User: The target is an acylphosphatase from the Terrabacteria group.

Target sequence: MRYKVRFEGIVQGVGFRYEVYQIATQLKLTGWVRNEMDGSVLCEVQGTNKKIEYLINHLYQVPRFQIDSVIKEEIPIKNESSFRMAN

Starting nanobody, numbered sequentially: EVQLQASGGGLVQPGGSLRLSCAASGITVSTYVMSWYRQAPGKQREVVATIFVKGLLVYQDSVEGRFTISRDMAKNTVYLQMNSLKPEDTAVYFCNAYNVDDDDAEYWGQGTQVTVSS

In silico complex, binder last:
């Protein structure tokens, strides 16, 4: 499945995109992550529900991120071979 | 048969140290995502520390700087070095192995009790 995920809180300027990229790559997820002008981080992530939940749960454990909300929306799958930072 | 044998728990004074061990058989720890979880009485099990296949380390906020996860490939064993222990670290600690190539390949060890009291 593929999700559009919006992370809100203290998530910019703290290495959040890079951490998402590293964990998603280790889990063999595909998609991308970028900063939004409103201070949120937007992500499209594709894989099994277990892996996507694994990613989000581990991001909550990182002490320098303050994630105030996570908004998930299921979207159509895409053909991708990697996870990238889309700036 | 996959087995994860957790050991090293015990009773310790605040400020003390313990080293937990998770000896694995039936899998190779270097090819699994290895984690330590803990569960205090009446609370949900929570992830404490994870070492990913390529070596990425992720820690729970409350333990970073005090706990260190590591693995020894030769002994096929994962460790949790716990320093500066606090009463709130009192819990049963479990090791977990997860294969990212097979969602059904997740295994749990038996718990080992850690008690921190004065």
């Amino acid at each position: 499945m593929r999700y559009k995920v919006r992370f809100e809180g203290i998530v910019q300027g703290v290495g959040f995109r890079y951490e998402v990229y590293q964990i998603a790559t280790q889990l063999k997820l595909t998609g991308w992550v970028r900063n939004e002008m409103d201070g949120s981080v937007l992500c499209e992530v594709q894989g099994t529900n277990k892996k996507i939940e694994y990613l989000i749960n581990h991001l909550y454990q990182v002490p320098r991120f303050q994630i105030d909300s996570v908004i998930k929306e299921e979207i159509p799958i895409k053909n991708e071979s990697s996870f990238r930072m889309a700036n | 048969e996959v087995q994860l044998q957790a050991s090293g728990g015990g009773l310790v004074q605040p400020g003390g140290s313990l080293r937990l061990s998770c000896a694995a058989s039936g899998i190779t720890v270097s090819t699994y995502v290895m984690s330590w979880y803990r569960q205090a009485p009446g609370k949900q099990r929570e992830v404490v520390a994870t070492i990913f296949v390529k070596g990425l380390l992720v820690y729970q906020d409350s333990v970073e700087g005090r706990f260190t996860i590591s693995r020894d490939m030769a002994k096929n064993t994962v460790y949790l070095q716990m320093n500066s222990l606090k009463p709130e670290d009192t819990a049963v600690y479990f090791c977990n192995a997860y294969n990212v190539d097979d969602d059904d390949a997740e295994y749990w060890g038996q718990g080992t009790q850690v008690t921190v009291s004065s």

Every structure and binding verdict here comes from computation, not measurement.

With S35I, L56W and Y98W, is the nanobody predicted to hold the target as well as before?

Advisor: Yes, and even better, so this variant becomes the reference. In CDR1, I35 trades serine's hydrogen bond to target Y54 for nonpolar contact. In CDR2, W56 keeps leucine's contacts with target Q22 and Q26 and adds I23. In CDR3, W98 extends tyrosine's reach from target K50 and Y54 to L27 and K51.

The pose shifts, and binder T50 moves its hydrogen bond from target H58 to Y54. Larger nonpolar side chains probably cover these helices better, though no single change can take the credit.

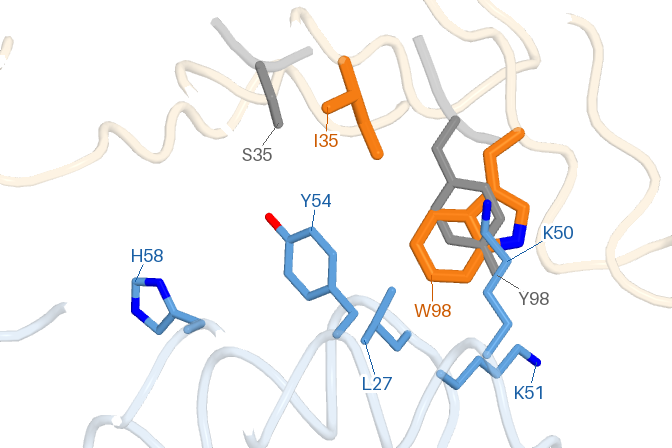
Y98W and S35I near target L27, K50, K51, Y54 and H58, with old side chains gray, new ones orange and target residues blue. Each close-up shows one of several predicted models, with close polar atoms joined by dashes; the text counts only contacts that most of the models share.

User: Rank F52S, V58G and D104T against the reference: which is predicted to bind more strongly?

Advisor: The reference, by far; the variant has no reliable pose. In the reference, CDR2's F52 rests on target Q26, L27 and Y54, while binder V58 only grazes target I23, Y54 and H58. CDR3's D104 hydrogen-bonds to target T48 and lies against K50 and K51. Losing both a ring and a charge may be too much.

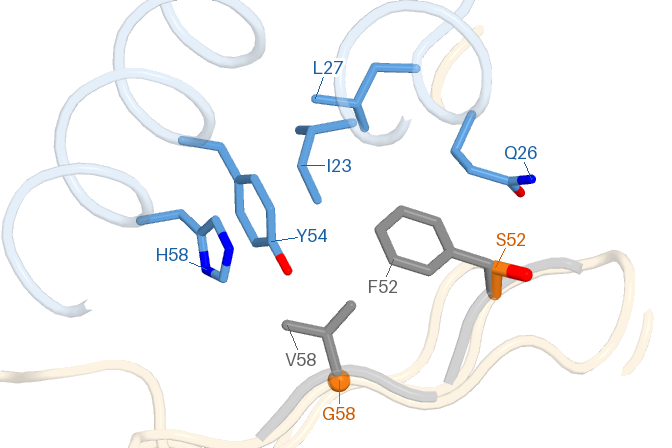
F52S and V58G, overlaid on the reference pose, near target I23, Q26, L27, Y54 and H58.

User: If a variant with W56T, D104W and E106R were built, would it beat the reference?

Advisor: Probably not; it is predicted to fall far short, without a dependable pose. Threonine is likely too small to replace W56 across target Q22, I23 and Q26. CDR3 also loses the acids D104 and E106, the latter a salt-bridge partner of target K50, which arginine could repel.

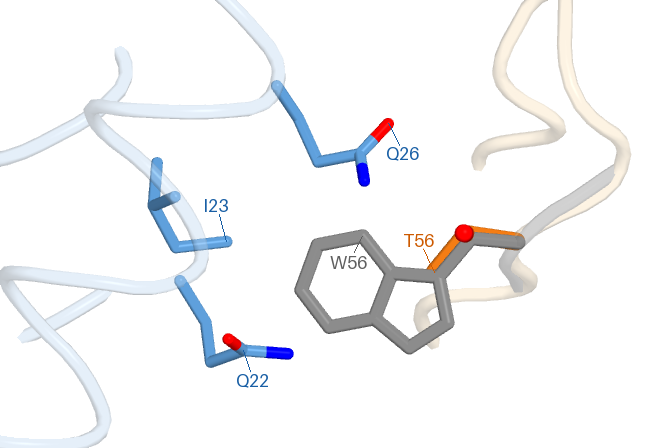
W56T, overlaid on the reference pose, near target Q22, I23 and Q26.

User: Does a variant with T50Q, V58L and D104L still hold on as well in the model?

Advisor: No, it is predicted to hold far less well, and its placement is uncertain. CDR2's T50 both touches and hydrogen-bonds to target Y54, a fit the longer glutamine may spoil. Leucine at 104 cannot make aspartate's hydrogen bond to target T48. The effect of V58L can't be separated out.

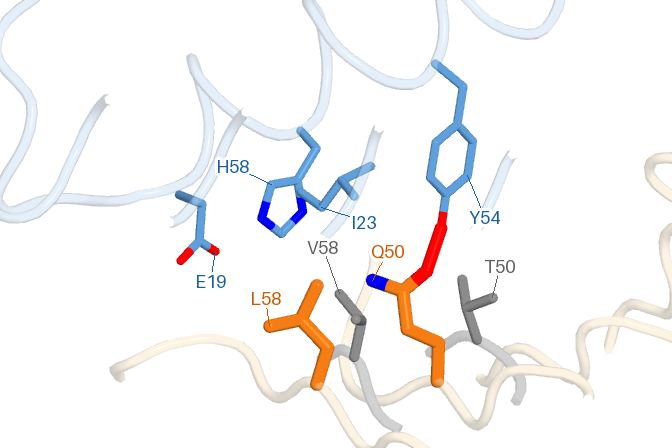
V58L and T50Q near target E19, I23, Y54 and H58.

User: Which ranks higher for predicted binding, the reference or a variant with D101N and D104L?

Advisor: The reference binds more strongly in the prediction. CDR3's D101 forms a salt bridge with target K28, which N101 reduces to a hydrogen bond. L104 makes no lasting contact, although binder D103 now touches target T48. This lysine-rich patch seems to prefer negative charge.

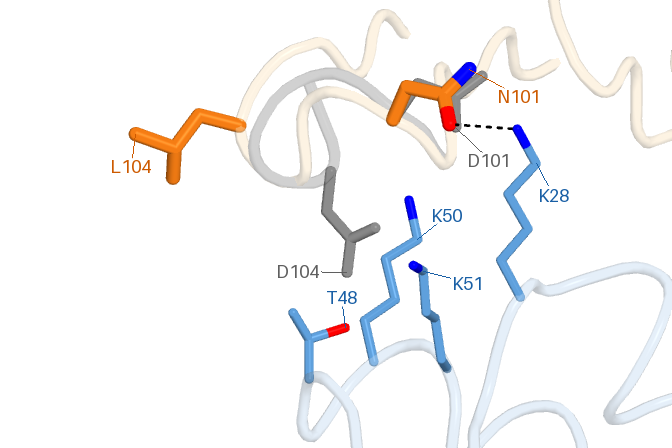
D104L and D101N near target K28, T48, K50 and K51.

User: Would F52L, D104V and E106Y together outdo the reference?

Advisor: Probably not; expected binding is far weaker, and no convincing pose emerges. Leucine offers less surface than F52 to target Q26, L27 and Y54. Neither V104 nor Y106 can complement the charge of target K50, so both CDR2 and CDR3 may lose their footing.

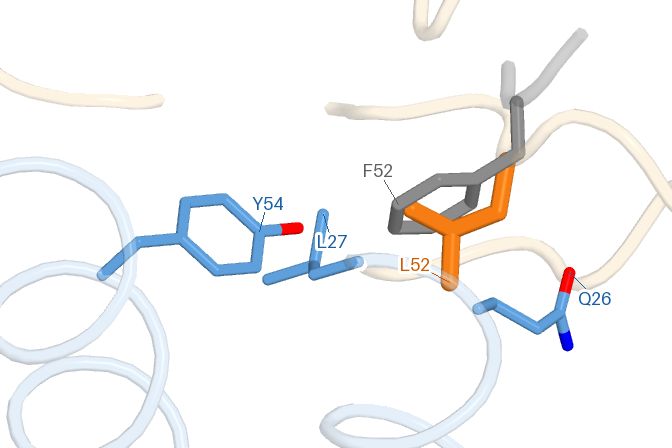
F52L near target Q26, L27 and Y54.

User: With W98S and D101Y, is the modelled grip as good as the reference's?

Advisor: No, it is predicted to hold less well, and in a different pose. S98 touches and hydrogen-bonds to target K50 but gives up tryptophan's contacts with L27, K51 and Y54. Y101 leaves target K28 to lie against Q26, L27 and Y54, hydrogen-bonding to the last. The new ring apparently doesn't repay the lost tryptophan and salt bridge.

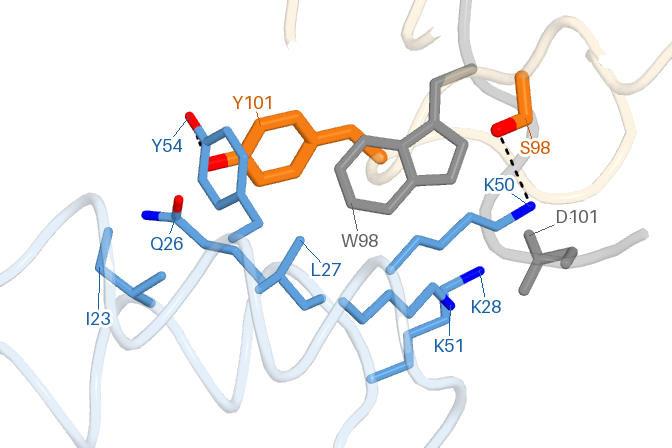
W98S and D101Y near target I23, Q26, L27, K28, K50, K51 and Y54.

User: How does a variant with I35V and F52N rank against the reference?

Advisor: The reference is predicted to bind far more strongly, and the variant can't be placed with confidence. Both I35 and F52 lean on target Y54. Valine trims one contact only modestly, so the likelier problem is polar asparagine replacing a ring that also covers target L27.

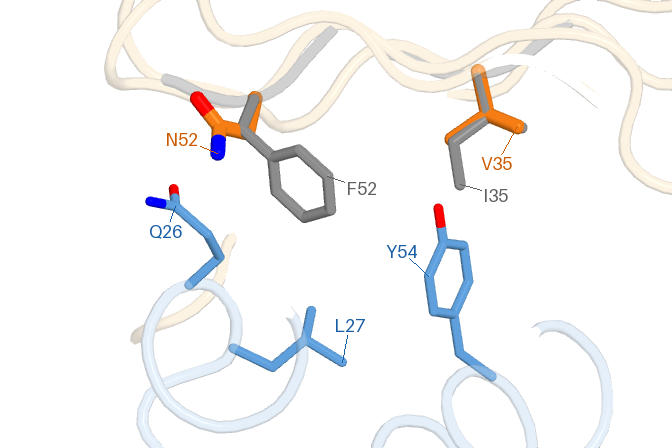
F52N and I35V, overlaid on the reference pose, near target Q26, L27 and Y54.

User: If built, would a variant with T50S, F52W and D104N bind better?

Advisor: Probably not; it is computed to be far worse, with no trustworthy pose, though each change looks conservative. S50 lacks the methyl group that may help threonine fit target Y54. W52 could crowd target Q26 and L27, and N104 removes a charge beside target K50 and K51.

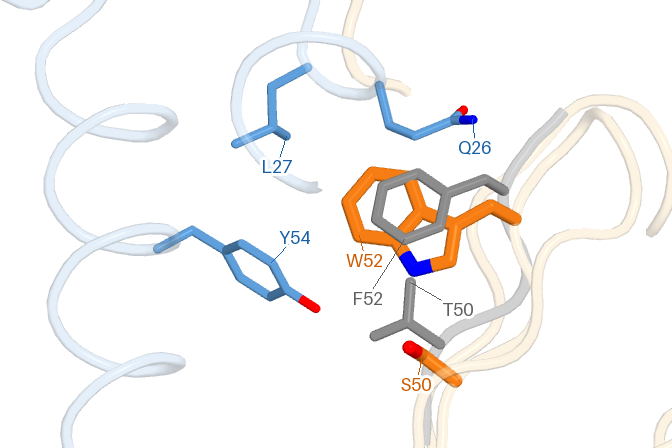
F52W and T50S near target Q26, L27 and Y54.

User: Is the hold expected to survive T50M, V58N and V100Y?

Advisor: No, predicted binding falls sharply and the pose is unresolved. Methionine can't reproduce T50's hydrogen bond to target Y54, and N58 puts a polar group near target I23. CDR3's V100 sits against target K51 and hydrogen-bonds to it through the backbone, an arrangement a bulky tyrosine might disturb.

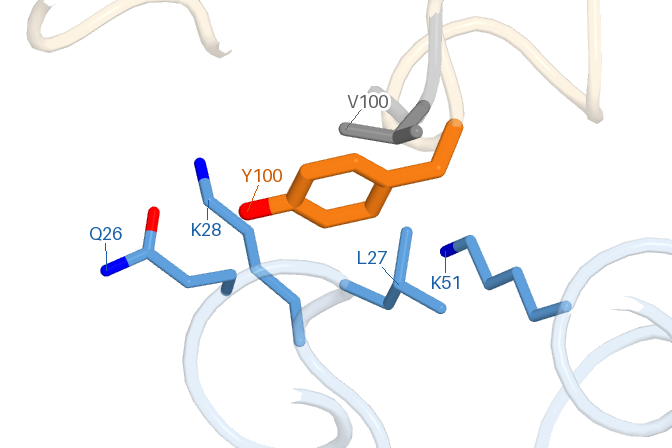
V100Y, overlaid on the reference pose, near target Q26, L27, K28 and K51.

User: Between the reference and a variant with T50K and V100S, which looks stronger?

Advisor: The reference, by a wide predicted margin; the variant finds no credible pose. Lysine brings a long, charged chain where threonine fits against target Y54. S100 could in principle keep the backbone bond to target K51, but offers less nonpolar surface than valine.

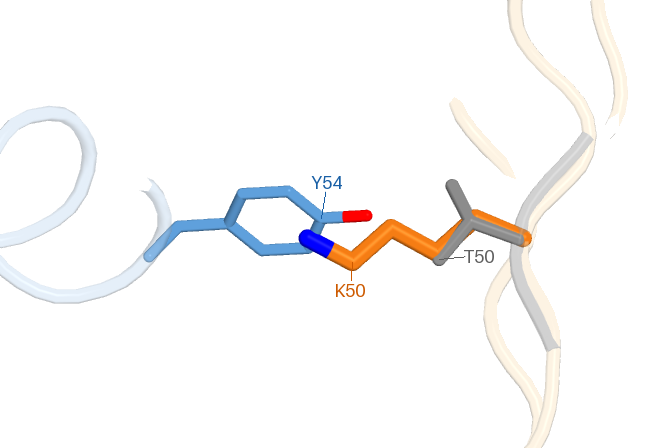
T50K, overlaid on the reference pose, near target Y54.

User: Would a variant carrying F52L, W98F and E106D beat the reference?

Advisor: Probably not; it is predicted to fall short. L52 keeps target Q26 but loses L27 and Y54, and F98 keeps target L27, K50 and K51 but also loses Y54. D106 preserves the salt bridge to target K50.

Binder N96 and V100 gain contacts, while D104 lets go of target T48 and K50. Poorer coverage of target Y54 is a plausible cause.

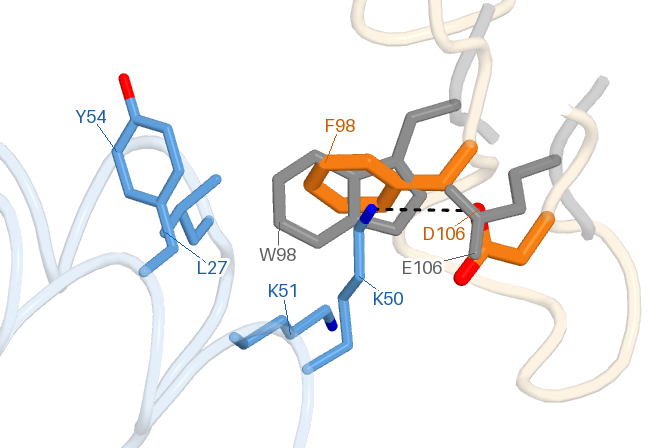
W98F and E106D near target L27, K50, K51 and Y54.

User: With F52L, W56L and W98F, does the nanobody hold on as well in the prediction?

Advisor: No, it is predicted to hold far less well. L52 and F98 again miss target Y54, and binder D104 again leaves target T48 and K50. Now L56 also gives up target I23, keeping Q22 and Q26. The steeper drop suggests W56 matters, although this variant also differs from the previous one at binder position 106.

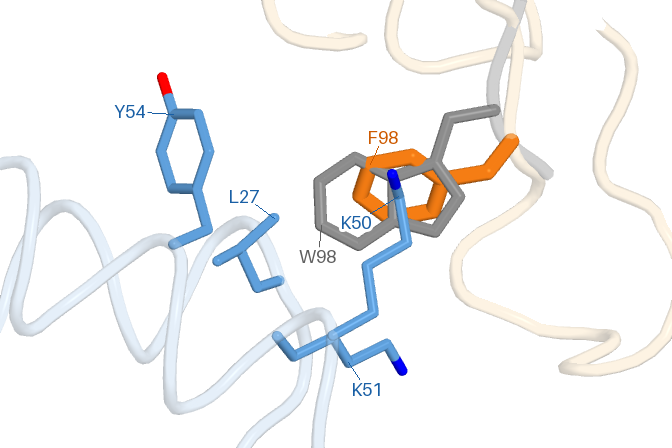
W98F near target L27, K50, K51 and Y54.

User: Rank K54Q and V58L against the reference: which is predicted to bind more strongly?

Advisor: The variant appears stronger and becomes the reference. Where valine only grazed target I23, Y54 and H58, L58 settles against them. Binder K54, in CDR2, had no stable contact, and Q54 merely brushes target Q26.

Leucine's extra reach is the likelier explanation, though removing a positive charge may help too. This suggests that T50Q or D104L drove the earlier loss involving V58L.

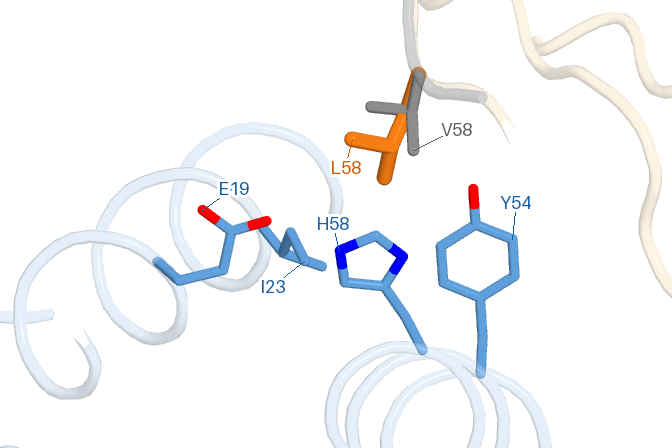
V58L near target E19, I23, Y54 and H58.

User: Assuming F52Y and D101G were added, would the result beat this reference?

Advisor: Probably not; the prediction is far worse and offers no firm pose. Tyrosine adds a hydroxyl that may not fit where F52 meets target Q26, L27 and Y54. Glycine removes the salt bridge to target K28 and may loosen CDR3. Either could be responsible.

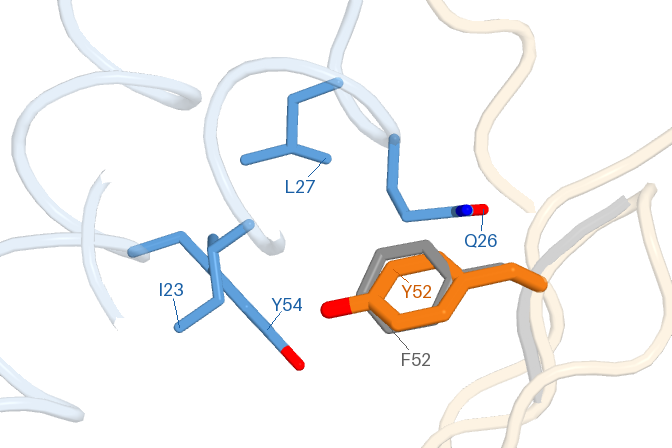
F52Y, overlaid on the reference pose, near target I23, Q26, L27 and Y54.

User: Do F52P, V100I and D101G leave the modelled hold intact?

Advisor: No, it is predicted to be much weaker, with the pose in doubt. Proline removes F52's aromatic ring and may distort CDR2, while G101 again can't pair with target K28. Isoleucine is a mild change beside target K51, but its own effect is unknown.

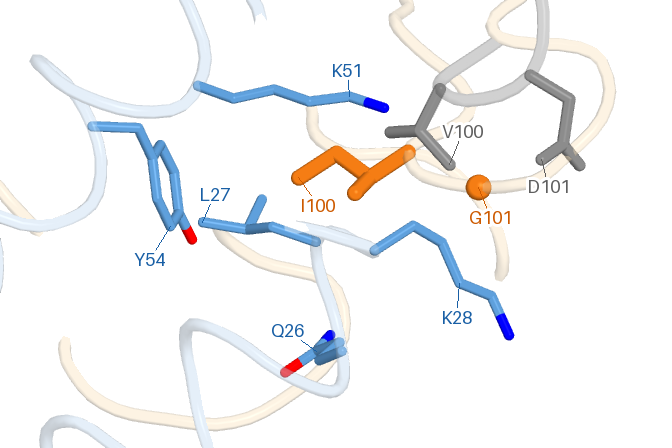
V100I and D101G near target Q26, L27, K28, K51 and Y54.

User: Which comes out stronger, the reference or a variant with Y59K and D104E?

Advisor: The reference is predicted to bind more strongly. CDR2's Y59 skims target H58 and Q61, and K59 skims only H58. E104 keeps the charge yet has no persistent contact with target T48, K50 or K51, while binder D103 picks up T48. Aspartate's shorter length therefore seems to matter as well as its charge.

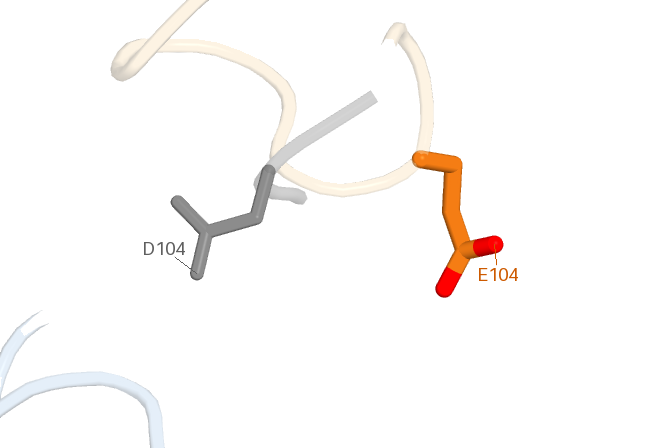
D104E, with the reference binder overlaid on the variant's pose and no target residue close enough to draw.

User: Which design is best overall, and what does this target want?

Advisor: The best carries S35I, K54Q, L56W, V58L and Y98W. It is predicted to bind far better than the start, with a confidently modelled interface.

Final sequence: EVQLQASGGGLVQPGGSLRLSCAASGITVSTYVMIWYRQAPGKQREVVATIFVQGWLLYQDSVEGRFTISRDMAKNTVYLQMNSLKPEDTAVYFCNAWNVDDDDAEYWGQGTQVTVSS

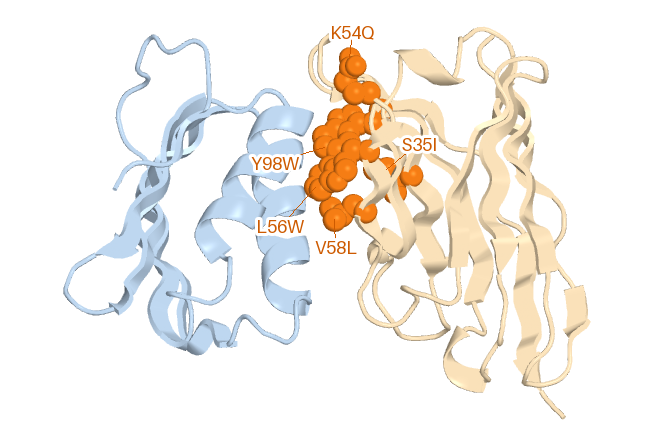
The whole final complex, with the target pale blue, the binder pale orange and side chains that differ from the start as orange spheres.

The predictions favor broad nonpolar coverage of the target's helices, centered on its Y54, I23 and L27. On the binder, that means phenylalanine at 52, tryptophan at 56 and 98, and leucine at 58, with compact T50 hydrogen-bonding to target Y54.

They also favor an acidic CDR3: D101 for target K28, D104 for target T48 and the nearby lysines, and E106 for target K50, where aspartate also keeps the salt bridge. Binder V100 adds a backbone hydrogen bond to target K51.

They disfavor shrinking the tryptophans, removing those acids, lengthening D104, or replacing T50 or F52, even with similar residues. Because every step combines changes, these preferences for individual positions remain inferences.